The target is ribosome-recycling factor from Candidatus Berkelbacteria, a protein that helps free ribosomes after translation.

Target sequence: MVKDIISDAEKRMVGALSNLSEELKKIRTNRANSSLVEDIPVSYYGSTISLKEAATITTPEPSLIQIKPFDRNAIGDIELAIRNAELGFSPINDGTFVRISIPSLTEERRVELASQVKRAGENAKVQLRTLRGEAWSKVQDLVKKSEATEDDKYRSEKELNELIERMNKQVDSTVSAKEAEVMKI

The starting binder, a 69-residue miniprotein: ESEEERRYKAEYKRLVAQLIDLNNRLKAAKARVAAEDDDAVEEVLELEEQVRAKRKEVRAVGEKLLAAQ

Structure prediction before any mutation:
Amino acid sequence: MVKDIISDAEKRMVGALSNLSEELKKIRTNRANSSLVEDIPVSYYGSTISLKEAATITTPEPSLIQIKPFDRNAIGDIELAIRNAELGFSPINDGTFVRISIPSLTEERRVELASQVKRAGENAKVQLRTLRGEAWSKVQDLVKKSEATEDDKYRSEKELNELIERMNKQVDSTVSAKEAEVMKI
Amino acid sequence: ESEEERRYKAEYKRLVAQLIDLNNRLKAAKARVAAEDDDAVEEVLELEEQVRAKRKEVRAVGEKLLAAQ
């Protein structure tokens, strides 16, 4: 049913916005969290993977991130990747673990976080467009099978366009609010 | 270094290479969606699922590798 397709698309888009909000909440923490470092690109065997795929990441204390590489030979590349991320961290490599103390936010760190906020919003918009495209394809398939009318097609296209427009505006609002929050002292 | 550790390390490296290939293909498909090529939407959805599954495989073998050390 066309109505069910639109309803499902909206639920999944709301989920995408919720995921964006959760991602942005992690950005202003003074507490150690694996989300602060897990997406850092790490050079491995001539290619790039995220830290999450290169190591186990734990937070044994509120101010400490502890990183143990899956492959022991990657520990130096992991340390270098963390330094290159310029997140204001001072990684300590003891040969087995890389440990990061979480410092207070600096102005340099705030600028870096604002850039992360903007990129998270851009990625959310790509996801929303993908979900709209999937829903639109399903509607067109129902019309081709004569399980929905051309009037249903016209109406659903208008609803999907209105839906994506609302969702994009919410992304922009959420990103703008978070950017302003991160840039405040 | 045990033979078990060596096997898991080789498997980990193999799975990482597969993940990298999937990520590159996903990035290209997303760029086509951003350029309003709607034909790429189904490819993005398929690749996102494959990437998620491969990430789980990579982490699982990585944990086995750690346990073998």

The site spans strands, loops and short helical stretches between target Tyr44 and Asn73, mixing aromatic and charged side chains. Two binder helices face it. Nothing here is measured in a lab: every structure is computed, and each effect is judged from the modelled interface. Each step makes one substitution in the binder and compares it with the working design, the best so far.

## Step 1: Tyr12 to Glu

Does Tyr12 to Glu improve binding over the working design?

Prediction: No, binding declines. In helix 1, Tyr12 rests against target Tyr44 and Phe70 and hydrogen-bonds to the Glu53 backbone. With Glu, the model cannot place the binder reliably. A short acid probably makes a poor partner for two aromatic rings.

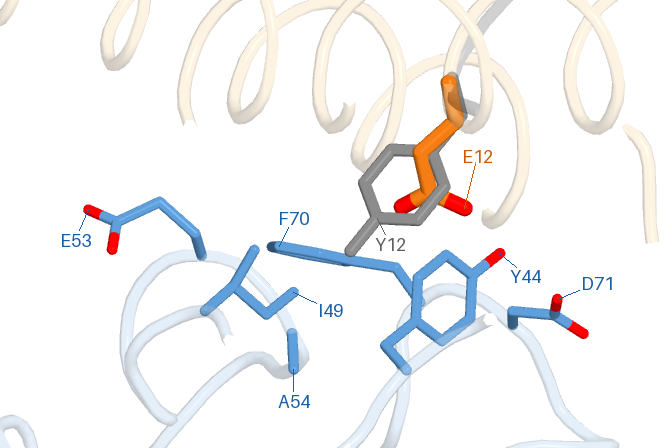
Tyr12 to Glu, overlaid on the earlier pose near target Tyr44, Glu53 and Phe70, with the old side chain gray, the new orange and the target blue. The close-ups each come from a single predicted structure, whose polar contacts are dashed; the discussion ignores those that don't recur across predictions.

## Step 2: Val58 to Phe

Is Val58 to Phe likely to gain or lose affinity?

Prediction: Likely to lose affinity. Val58, in helix 2, lies against target Glu53. Phe yields no trustworthy pose, perhaps because its ring needs more room.

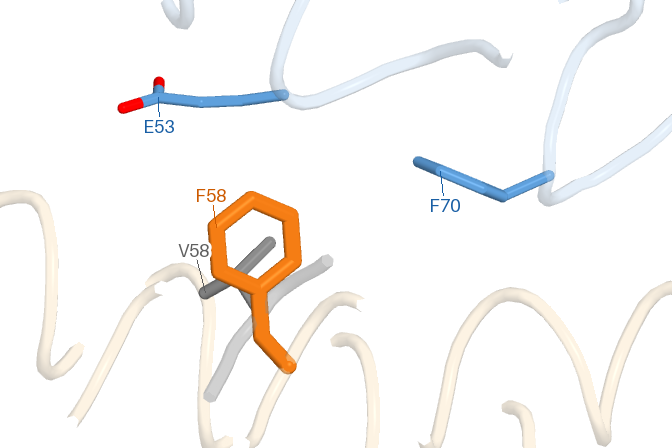
Val58 to Phe, with target Glu53 and Phe70.

## Step 3: Lys30 to Glu

Is Lys30 to Glu a gain or a loss for binding?

Prediction: Seemingly neither. Lys30, in helix 1, only grazes target Val126, and Glu makes no lasting contact, so charge appears unimportant here. Binder Glu63 also loses its hydrogen bond to target Thr56, without evident cost.

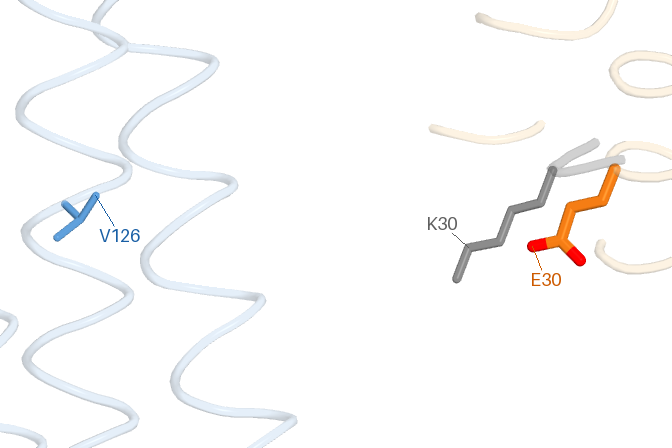
Lys30 to Glu, with target Val126.

## Step 4: Val33 to Tyr

With Val33 to Tyr, is the complex more or less stable?

Prediction: About equally stable. Val33, in helix 1, touches target Arg129 and forms a backbone hydrogen bond with it. Tyr keeps neither contact, suggesting that they contribute little.

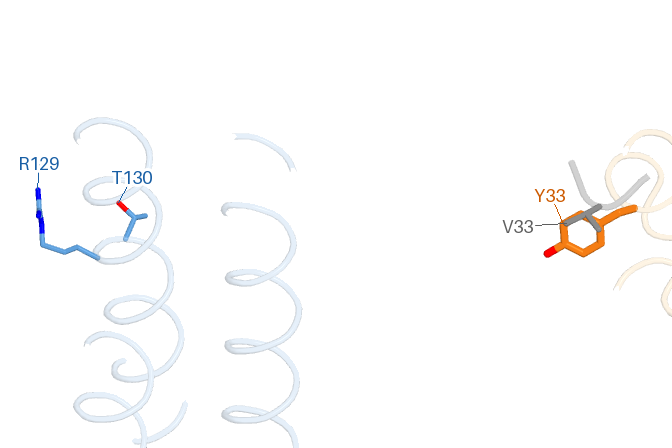
Val33 to Tyr, with target Arg129 and Thr130.

## Step 5: Leu19 to Tyr

Does Leu19 to Tyr weaken the interaction?

Prediction: No, it is essentially unaffected. Both side chains reach from helix 1 to lean on target Glu53. Binder Gln69 gains a hydrogen bond to the target Arg72 backbone, without apparent benefit.

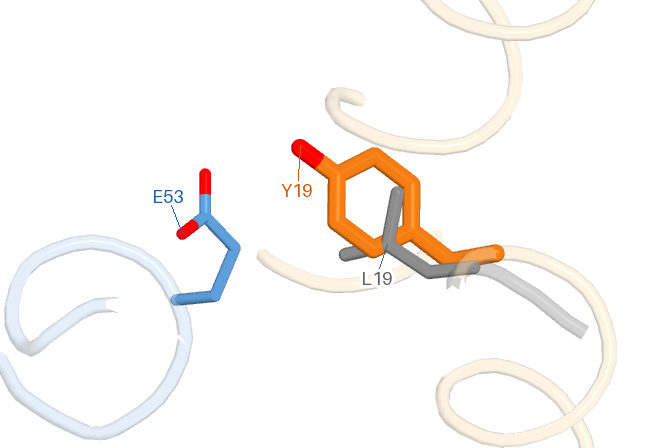
Leu19 to Tyr, with target Glu53.

## Step 6: Lys9 to Arg

Does Lys9 to Arg improve binding?

Prediction: Yes, binding improves. Lys9, in helix 1, merely brushes target Asp71 and Asn73. Arg settles against Asp71 and forms a salt bridge, probably helped by its reach and broad guanidinium group. This seems to outweigh the like charge of target Arg72 nearby and lost contacts at binder Val16, Val58 and Glu63. Arg9 joins the working design.

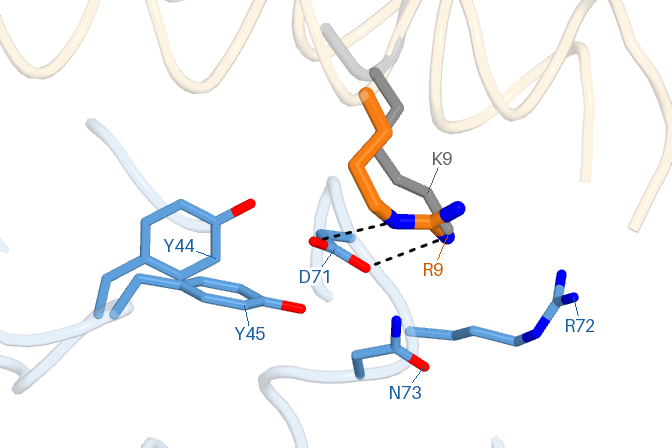
Lys9 to Arg, with target Asp71, Arg72 and Asn73.

## Step 7: Arg55 to Lys

Is Arg55 to Lys likely to gain or lose affinity?

Prediction: Likely to gain affinity. Arg55, in helix 2, forms a salt bridge with target Glu53; Lys only rests against it. Binder Arg59 takes over the bridge, while binder Val16 and Val58 regain contact with target Ile49 and Glu53, respectively. The slimmer side chain may let its neighbours seat better. Lys55 is carried forward.

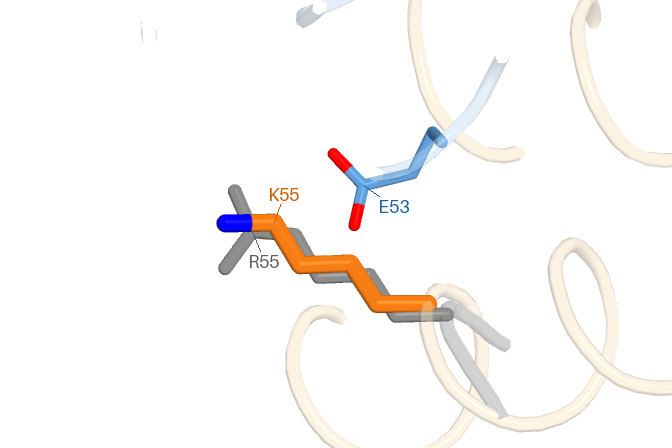
Arg55 to Lys, with target Glu53.

## Step 8: Leu65 to His

Is Leu65 to His a gain or a loss for binding?

Prediction: Seemingly a loss. Leu65, in helix 2, nestles against target Phe70 and Asp71. His trades this for a hydrogen bond to the Phe70 backbone, and binder Arg9 loses its bridge to Asp71. Nonpolar packing seems the more valuable contact.

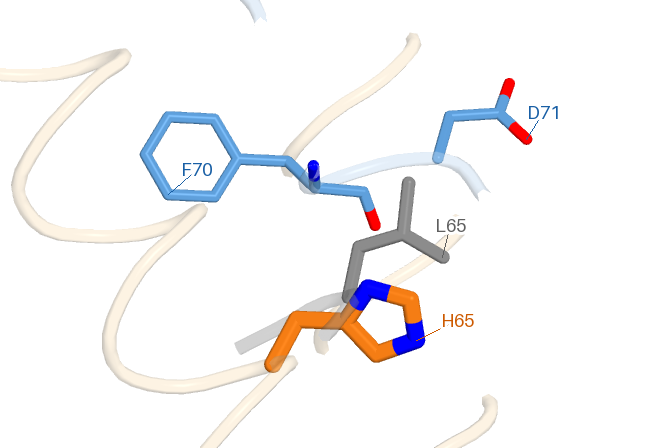
Leu65 to His, with target Phe70 and Asp71.

## Step 9: Tyr12 to Phe

With Tyr12 to Phe, is the complex more or less stable?

Prediction: Less stable. Phe still meets target Tyr44 and Phe70, but lacks the hydroxyl and loses the hydrogen bond to the Glu53 backbone. Binder Arg59 also shifts, giving up its bridge to Glu53. The hydroxyl probably helps position the ring and its surroundings.

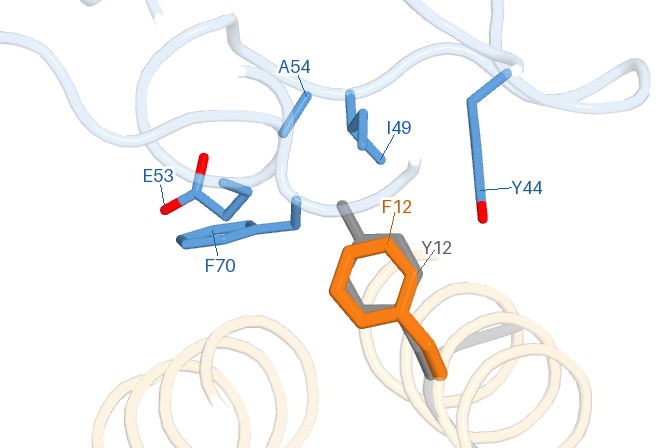
Tyr12 to Phe, with target Tyr44, Glu53 and Phe70.

## Step 10: Arg9 to Lys

Does Arg9 to Lys weaken the interaction?

Prediction: Yes, it weakens it. The salt bridge to target Asp71 gives way to a glancing touch, and binder Leu65 slips off target Phe70 and Asp71. Positive charge alone appears insufficient here.

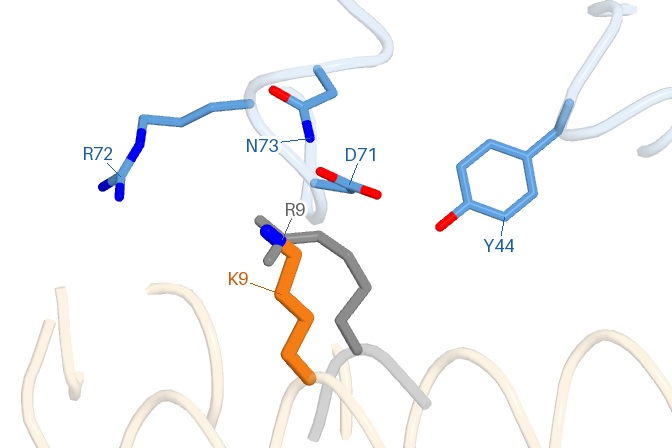
Arg9 to Lys, with target Asp71, Arg72 and Asn73.

## Step 11: Leu65 to Ala

Does Leu65 to Ala improve binding?

Prediction: No, binding declines. Where Leu covers target Phe70 and Asp71, Ala scarcely reaches Phe70. Binder Gln69 also loses its hydrogen bonds to target Phe70 and Arg72, so Leu's bulk may steady the binder's tail.

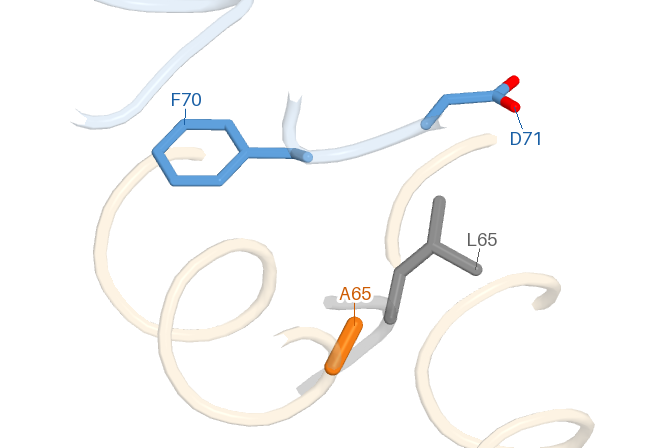
Leu65 to Ala, with target Phe70 and Asp71.

## Step 12: Tyr12 to Arg

Is Tyr12 to Arg likely to gain or lose affinity?

Prediction: Likely to lose a great deal. Arg keeps Tyr's contacts with target Tyr44, Phe70 and the Glu53 backbone, even adding a hydrogen bond to Tyr44. Binder Lys13 and Val58 lose some packing, but the contacts do not explain so large a drop. A flexible, charged chain may fit poorly between these rings.

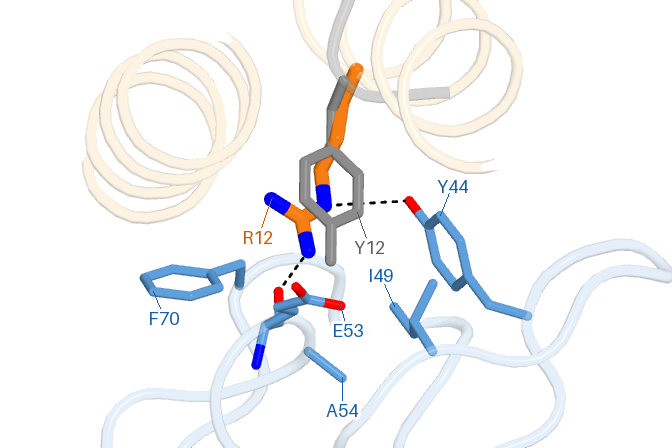
Tyr12 to Arg, with target Tyr44, Glu53 and Phe70.

## Step 13: Tyr12 to Trp

Is Tyr12 to Trp a gain or a loss for binding?

Prediction: Seemingly a large loss. No dependable pose emerges to replace Tyr's fit against target Tyr44, Phe70 and Glu53. The double ring may be too wide, and aromatic character alone is apparently not enough.

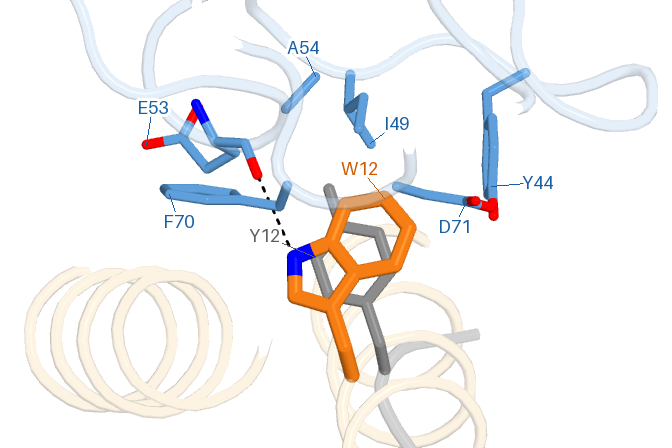
Tyr12 to Trp, with target Tyr44, Glu53 and Phe70.

## Step 14: Ile20 to Gln

With Ile20 to Gln, is the complex more or less stable?

Prediction: More stable. Ile20, in helix 1, sits against target Ser47. Gln keeps that contact and adds a hydrogen bond, although binder Glu63 loses one to target Thr56. An amide plausibly suits this small polar neighbour better than a hydrocarbon does. Gln20 joins the working design.

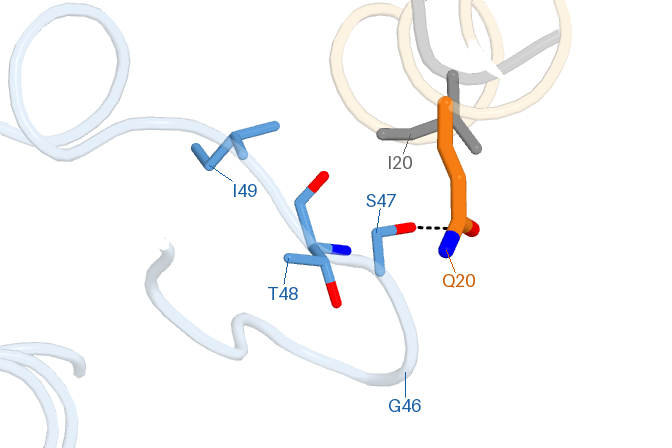
Ile20 to Gln, with target Gly46, Ser47, Thr48 and Ile49.

## Step 15: Arg9 to Asp

Does Arg9 to Asp weaken the interaction?

Prediction: Yes, it weakens it. The salt bridge is replaced by a negative charge beside target Asp71, which probably repels it. Binder Gln20 and Gln69 each lose a hydrogen bond too.

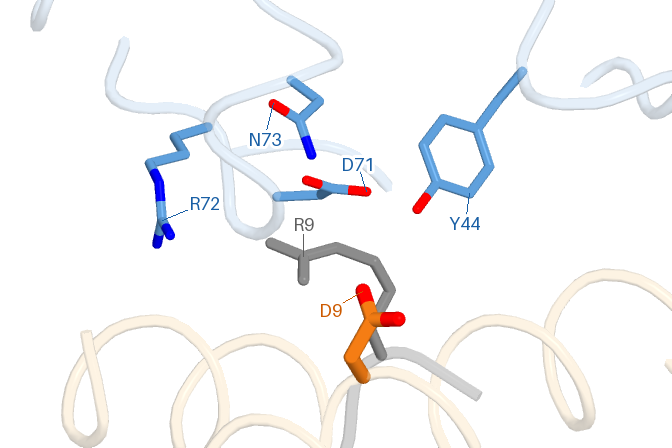
Arg9 to Asp, with target Asp71, Arg72 and Asn73.

## Step 16: Asn23 to Leu

Does Asn23 to Leu improve binding?

Prediction: No, binding is on a par. Asn23, in helix 1, has no persistent target contact, and Leu only skims target Thr48. Binder Gln20 loses its hydrogen bond to target Ser47, so that bond may not fully explain Gln's advantage.

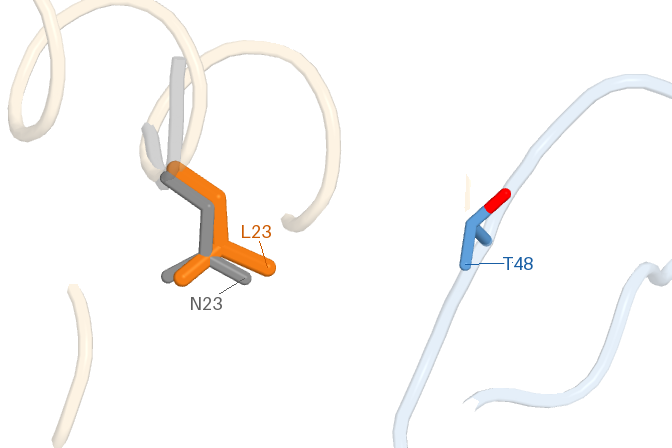
Asn23 to Leu, with target Thr48.

## Step 17: Glu63 to Lys

Is Glu63 to Lys likely to gain or lose affinity?

Prediction: Likely neither. Both side chains, in helix 2, lie against target Phe70, probably through their hydrocarbon stems, which would make the charge secondary. Binder Gln20's hydrogen bond again disappears without evident cost.

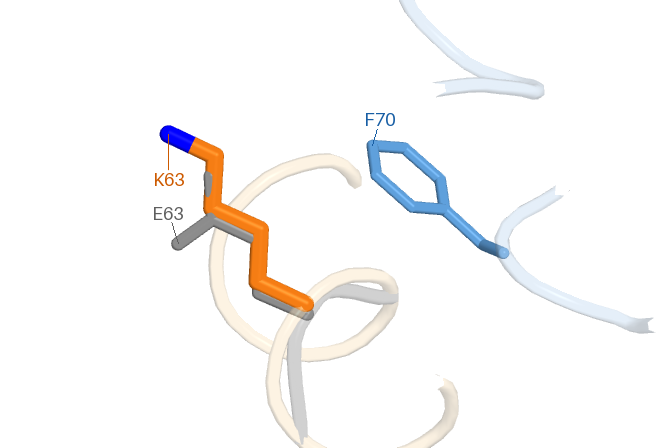
Glu63 to Lys, with target Phe70.

## Step 18: Ala17 to Glu

Is Ala17 to Glu a gain or a loss for binding?

Prediction: Seemingly a wash. From helix 1, both Ala and Glu make only slight contact with target Ser47, so the added acid appears to find no partner.

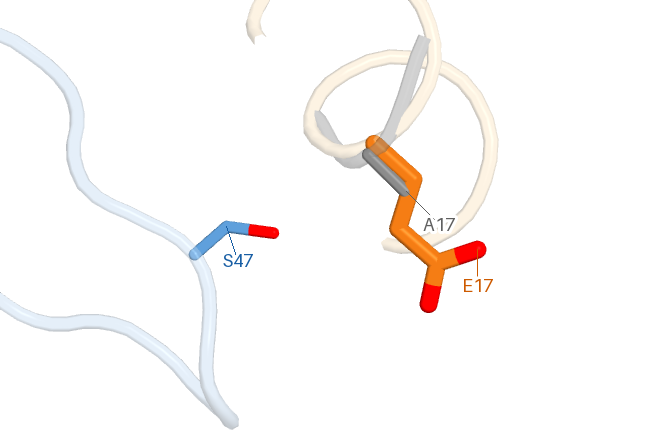
Ala17 to Glu, with target Ser47.

## The resulting design

The best design carries Lys9 to Arg, Arg55 to Lys and Ile20 to Gln. It is predicted to bind far better than the start, with a confidently modelled interface.

Final sequence: ESEEERRYRAEYKRLVAQLQDLNNRLKAAKARVAAEDDDAVEEVLELEEQVRAKKKEVRAVGEKLLAAQ

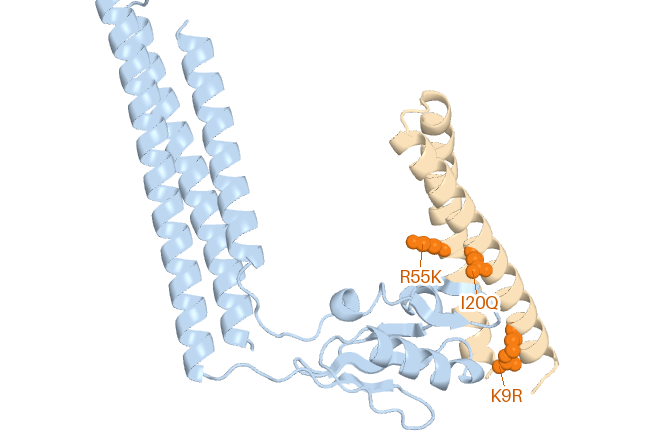
The whole final complex, with the target pale blue, the binder pale orange and side chains that differ from the start as orange spheres.

## What this target wants

The predictions favor Tyr at binder position 12, where a single ring meets target Tyr44 and Phe70 and a hydroxyl reaches the Glu53 backbone. They favor Arg at 9 to pair with target Asp71, and Leu at 65 to cover target Phe70 and Asp71. Around target Glu53, they prefer Lys at 55 and compact Val at 58, with binder Arg59 supplying the salt bridge. Beside target Ser47, polar Gln at 20 is preferred to Ile.

They argue against Glu, Phe, Arg or Trp at 12, Lys or Asp at 9, His or Ala at 65, and Phe at 58. Binder positions 17, 19, 23, 30, 33 and 63 each tolerate the one substitution tried, with no predicted gain.